The target is 2-oxo-4-hydroxy-4-carboxy-5-ureidoimidazoline decarboxylase from Clupeocephala, possibly a single domain of it: MDISTVNSLSYEDFVDTFGNVVERSPLIVAAIWPYRPFANLSDLEARISELIDSLPESGKEGILRCHPDLAGRDLQRGTLTRESQEEQSQAGMASLNPEETTRMYRLNTEYKRRFGFPFIICAKMNNKAAILRQLTERSGNSQTKERAHAIDEVKKICNLRLRNVVLPDIQNKL

The starting binder is a 68-residue minibinder: MSEELKYKKEMLEIFKKNLIEEYEEALEDIVENPDEETLEDNIQLVKAQLEIFRIIQKKVKEEEKKEQ

The site is mostly helical. The binder's first helix lies against target Y11 and the stretch from P26 to Y35. After a loop, its second helix runs from target R73 and R77, past R24, R65 and C66, to S54. None of these binders has been made or tested, so all structures and outcomes are computed predictions.

What does D29E+I55T do to the starting design? Binder D29, in the first helix, grazes target R77, while I55, in the second, rests on target P56, S58 and G59.

Result: Predicted binding is essentially unchanged, and the start remains the current lead. E29 finds no lasting partner, and T55 keeps P56 and G59 but leaves S58. Binder E37 gains a salt bridge to R77, while D35 and T38 lose their polar links to the target arginines.

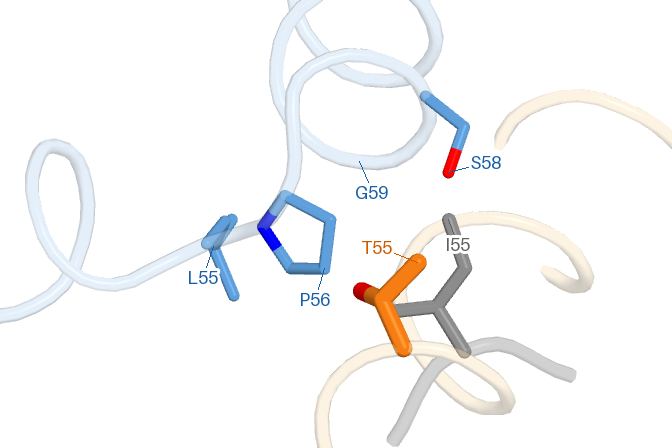
I55T beside target L55, P56, S58 and G59, with the old side chain gray, the new one orange and target residues blue. In every panel, a dashed line is a polar contact in that particular model; the text goes by what most predictions agree on, which may be fewer bonds.

What about T38V? Binder T38, early in the second helix, hydrogen-bonds to target R73 and R77.

Result: The mutant is a better predicted binder and becomes the current lead. Valine has a methyl in place of the hydroxyl and only brushes the arginines. Binder D35 loses its salt bridge to R73, but K8 gains a hydrogen bond to target Y35, and E51 and F53 settle against target S58 and L27. The benefit may come from this wider reseating.

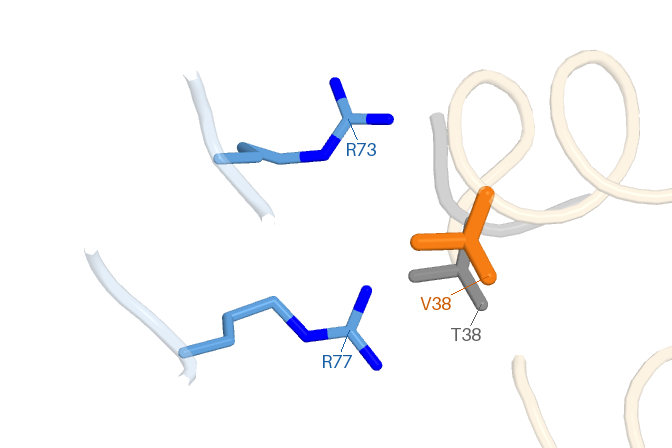
T38V with target R73 and R77.

How does Q49K+E51M fare? In the second helix, Q49 hydrogen-bonds to the backbone of target R24, and E51 leans on and hydrogen-bonds to target S58.

Result: This is a far better predicted binder, and both swaps are carried forward. K49 lies against R24, and M51 spreads over target S58, E61 and G62. Binder F15 also reaches target A30. Methionine plausibly covers this helical surface without bringing a negative charge near E61, though neither swap is isolated.

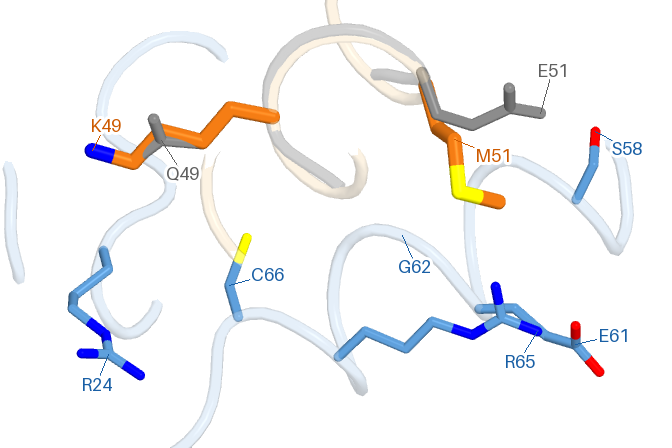
Q49K+E51M among target R24, S58, E61, G62, R65 and C66.

What happens with E37M+K59F? At one end of the second helix, E37 forms a salt bridge with target R73. Toward the other, K59 hydrogen-bonds to target S54.

Result: The pair makes a far poorer predicted binder and is dropped. The mutant cannot be placed reliably on the target. Both swaps replace a charged group with a nonpolar one that cannot keep the old bond, so either could be responsible.

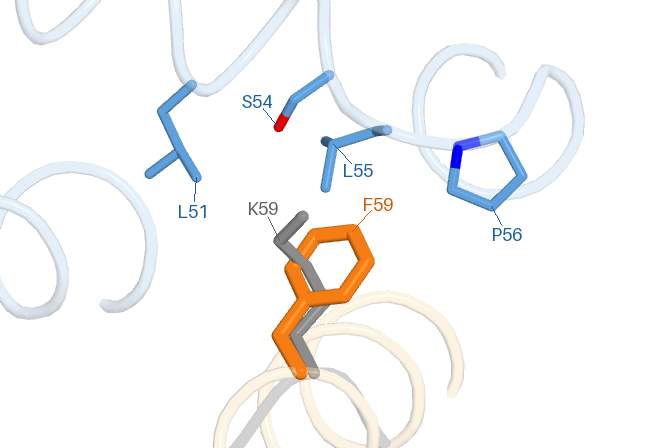
K59F near target L51, S54, L55 and P56.

Does V38A change anything? In the current lead, binder V38 makes only glancing contact with target R77.

Result: It is an equally good predicted binder, and valine stays. A38 just reaches target R73, which suggests that valine's extra methyl groups contribute little.

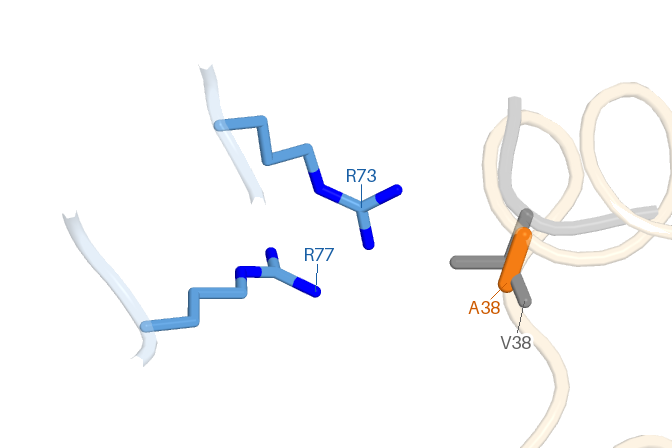
V38A next to target R73 and R77.

What is the effect of E36S? E36 sits in the loop between the binder's helices and has no persistent contact with the target.

Result: A better predicted binder emerges and takes over as the current lead. S36 has no regular partner either, and binder I55 loses touch with target G59, so the contacts do not explain the gain. Serine may help the loop lead into the second helix, as it often does just before a helix begins.

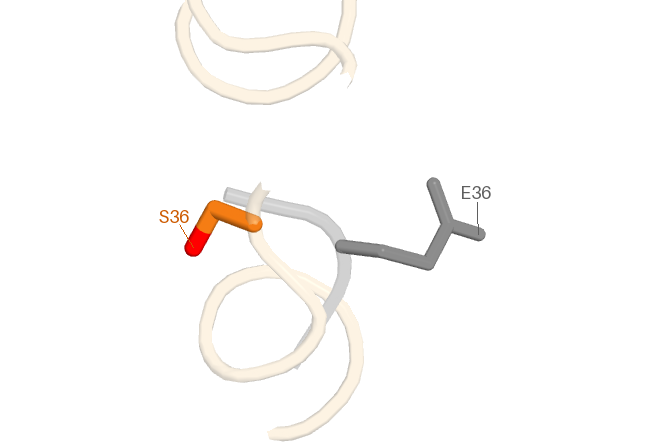
E36S, with no target residue near enough to be drawn.

And E37H, at the neighboring position? Binder E37 now only skims target R73.

Result: The swap gives a far poorer predicted binder and is not kept. No dependable bound structure emerges. The loss is large for so light a contact, but histidine, like the earlier methionine, removes a negative charge near the target's arginines. That attraction may matter even without a steady salt bridge.

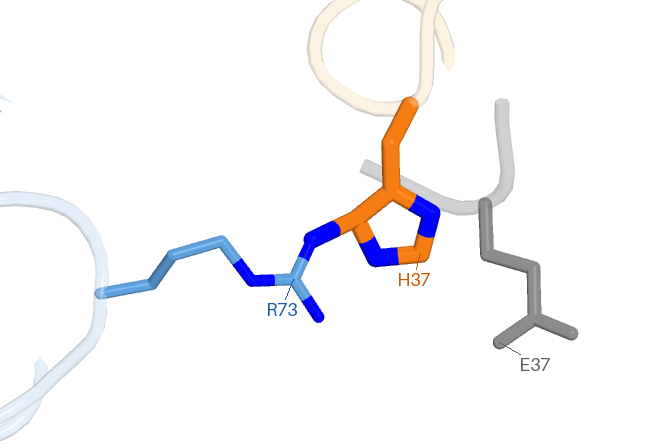
E37H alongside target R73.

How does the interface respond to I52H? Binder I52, midway along the second helix, nestles against target I28, G62 and I63.

Result: This mutant is a far poorer predicted binder, so I52 stays. Its position on the target is uncertain. A flat, polar ring is probably ill suited to a hollow formed by isoleucines and a glycine.

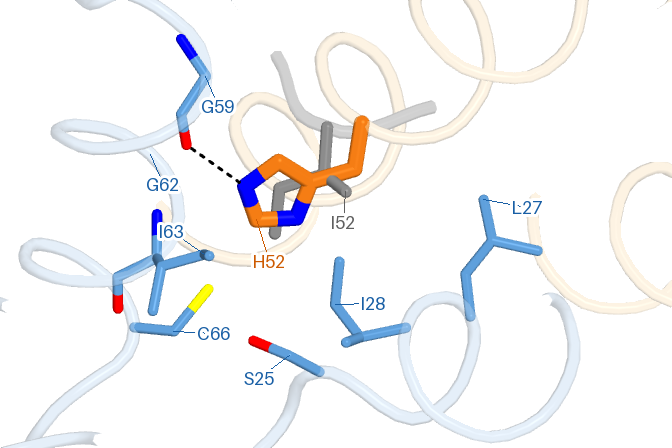
I52H amid target S25, L27, I28, G62 and I63.

What does V38A do now that S36 is in place? Here binder V38 rests against target R73.

Result: Predicted binding again holds level, and the current lead is unchanged. A38 lightly meets R73 and R77, while binder I55 slips off target S58. Either small nonpolar side chain seems adequate at position 38.

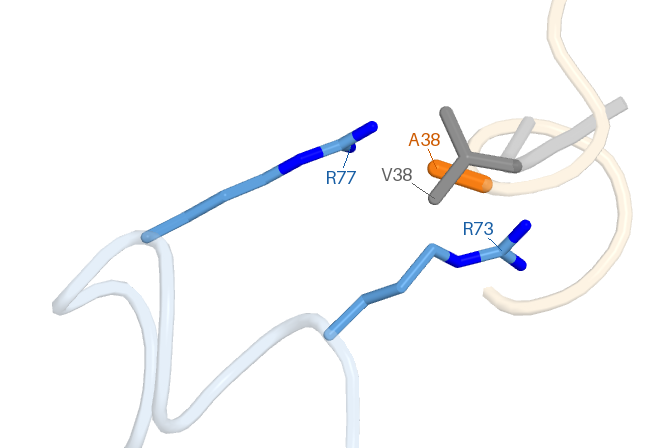
V38A facing target R73 and R77.

What comes of I52Q? This again replaces the binder isoleucine held by target I28, G62 and I63.

Result: Glutamine makes a far poorer predicted binder and is set aside. The model finds no convincing placement. Glutamine is more flexible than histidine, but its amide would likely be buried with too few hydrogen-bond partners.

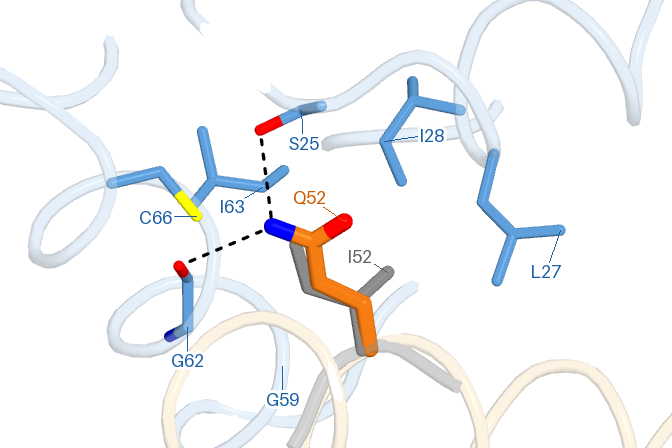
I52Q surrounded by target S25, L27, I28, G62 and I63.

What about Y7W+I56H? Y7, in the binder's first helix, lies against target W33, and I56, in the second, against target L27.

Result: Together they yield a far poorer predicted binder, and neither is kept. The mutant has no trustworthy bound arrangement. Tryptophan may be too bulky beside W33, or histidine too polar for L27, and this pairing cannot separate the two.

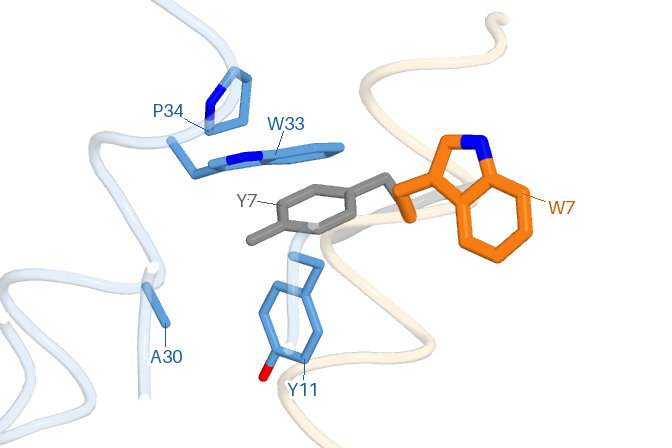
Y7W, overlaid on the earlier design's pose, with target Y11, A30, W33 and P34.

How does I52V+F53E turn out? Binder I52 contacts target I28, G62 and I63, and its neighbor F53 covers target L27.

Result: It is a far poorer predicted binder, leaving the current lead in place. How it would dock is unclear. Valine could underfill the hollow, while glutamate puts a charge where an aromatic ring met leucine. The mutant does not show whether valine alone would be tolerated.

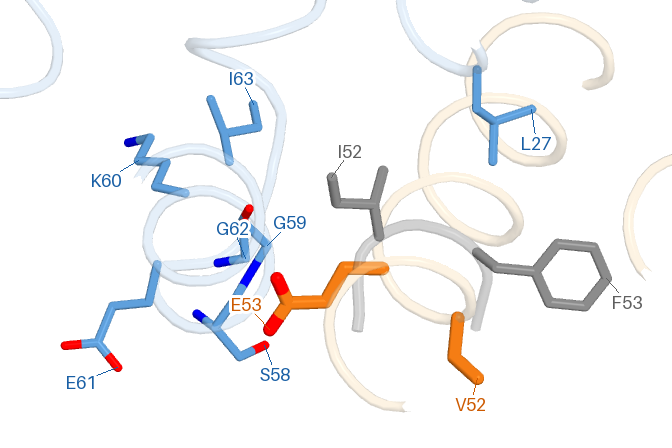
I52V+F53E, superimposed on the earlier design's pose, near target L27, G59, G62 and I63.

What does Y7I+M11V do to the first helix? Binder Y7 touches target W33, and M11 reaches across target L27, A30 and A31.

Result: The outcome is a far poorer predicted binder, which is discarded. I7 meets target W33 and P34, and V11 meets target Y11 and A30 but not L27 or A31. In the second helix, M51 loses target E61 and G62, and I55 loses S58. The shorter, branched side chains may shift the whole binder, though the share of each is unknown.

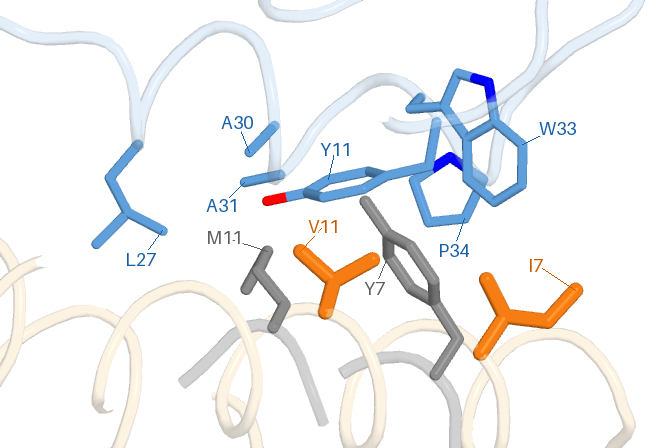
Y7I+M11V against target Y11, L27, A30, A31, W33 and P34.

What happens with A48N? Binder A48, in the second helix, sits against target R65.

Result: Asparagine gives a far poorer predicted binder, and alanine is retained. No reliable complex is obtained. The helices probably approach too closely here for a larger, polar side chain, and asparagine is also less favorable in a helix.

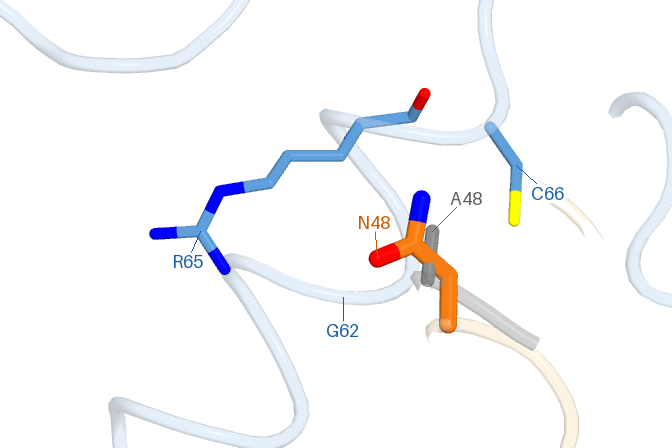
A48N by target G62, R65 and C66.

How does K49M compare with the current lead? Binder K49 runs alongside target R24.

Result: The mutant is a far poorer predicted binder and is not adopted. Its binding mode is unresolved. Methionine resembles lysine's stalk, so the lone contact with R24 does not readily explain the drop. Since both glutamine and lysine allow a modelled complex, a polar tip may be what matters.

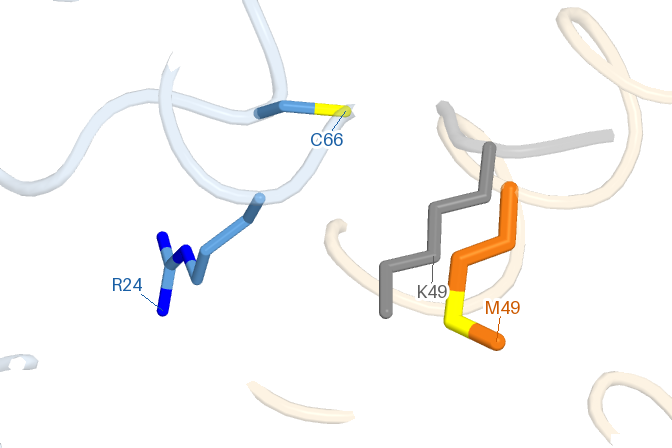
K49M, placed on the earlier design's pose, with target R24 and C66.

What about I52N? The isoleucine being replaced is still seated on target I28, G62 and I63.

Result: This too is a far poorer predicted binder, and I52 remains. The mutant lacks a credible fit to the target. Asparagine is close to isoleucine in length, so together with histidine and glutamine it points to polarity as the likely problem.

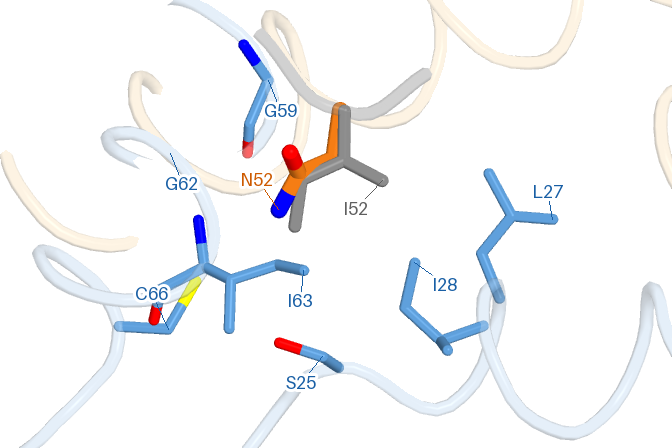
I52N within reach of target S25, L27, I28, G62 and I63.

What follows from E4V+I55G? E4, near the start of the binder's first helix, touches target P34. I55, in the second helix, touches target P56 and S58.

Result: The combination is a better predicted binder and becomes the current lead. V4 contacts both P34 and Y35, while G55 only grazes target L55 and P56. Binder K8, I52 and K59 gain contact with target Y35, S25 and S54, respectively. Valine may suit the proline and tyrosine rings, and glycine may let the helix sit closer, but neither can be credited alone.

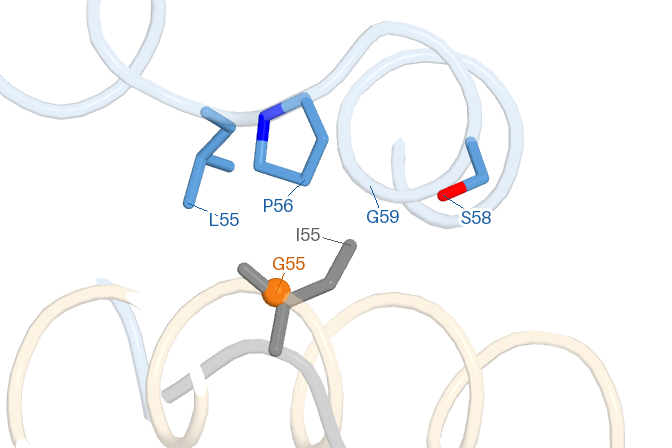
I55G opposite target L55, P56, S58 and G59.

Does Y7F make a difference? Binder Y7 now fits against target Y11, W33 and P34 and hydrogen-bonds to the backbone of target A30.

Result: It is neither a better nor a poorer predicted binder, so tyrosine stays. F7 keeps the ring contacts without the hydrogen bond, and binder V38 loses touch with target R77. The ring appears to matter more than the hydroxyl.

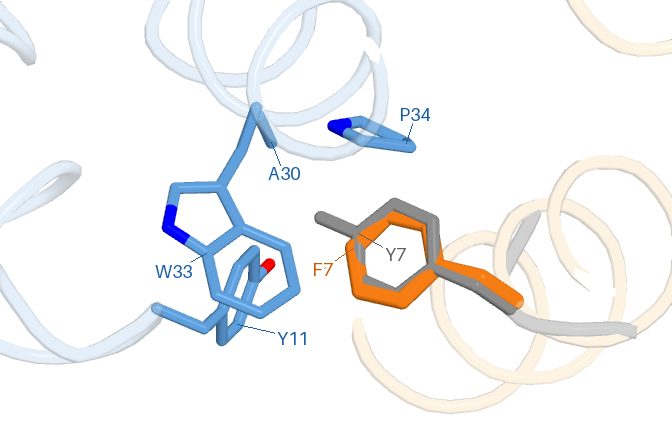
Y7F among target Y11, A30, W33 and P34.

The best design overall carries E4V+E36S+T38V+Q49K+E51M+I55G. It is a far better predicted binder than the start, with a confidently modelled interface: MSEVLKYKKEMLEIFKKNLIEEYEEALEDIVENPDSEVLEDNIQLVKAKLMIFRGIQKKVKEEEKKEQ

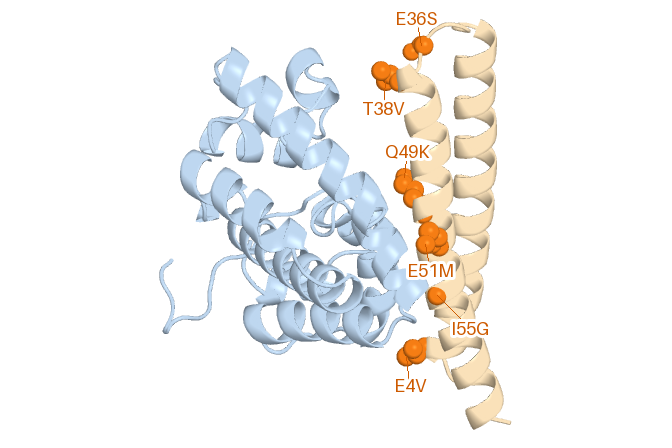
The whole final complex, with the target pale blue, the binder pale orange and side chains that differ from the start as orange spheres.

For this target, the predictions favor a close, largely nonpolar fit across both binder helices. In the second, they favor isoleucine at 52 against target I28, G62 and I63, and a small alanine at 48 against R65 and C66. Binder F15, F53 and I56 gather around target L27. In the first helix, tyrosine or phenylalanine at 7 suits target Y11, W33 and P34, with M11 reaching L27, A30 and A31. The support for positions 11, 53 and 56 comes from paired swaps, and F15 is never varied.

Around this core, the predictions favor glutamate at 37 near target R73, lysine at 49 beside R24, serine at loop position 36, and valine or alanine at 38. M51 is favored together with K49, and V4 together with G55. They argue against polar side chains at 52, asparagine at 48, methionine at 49 and removing the negative charge at 37. Paired swaps also caution against shortening positions 7 and 11 together or putting polar groups against target L27.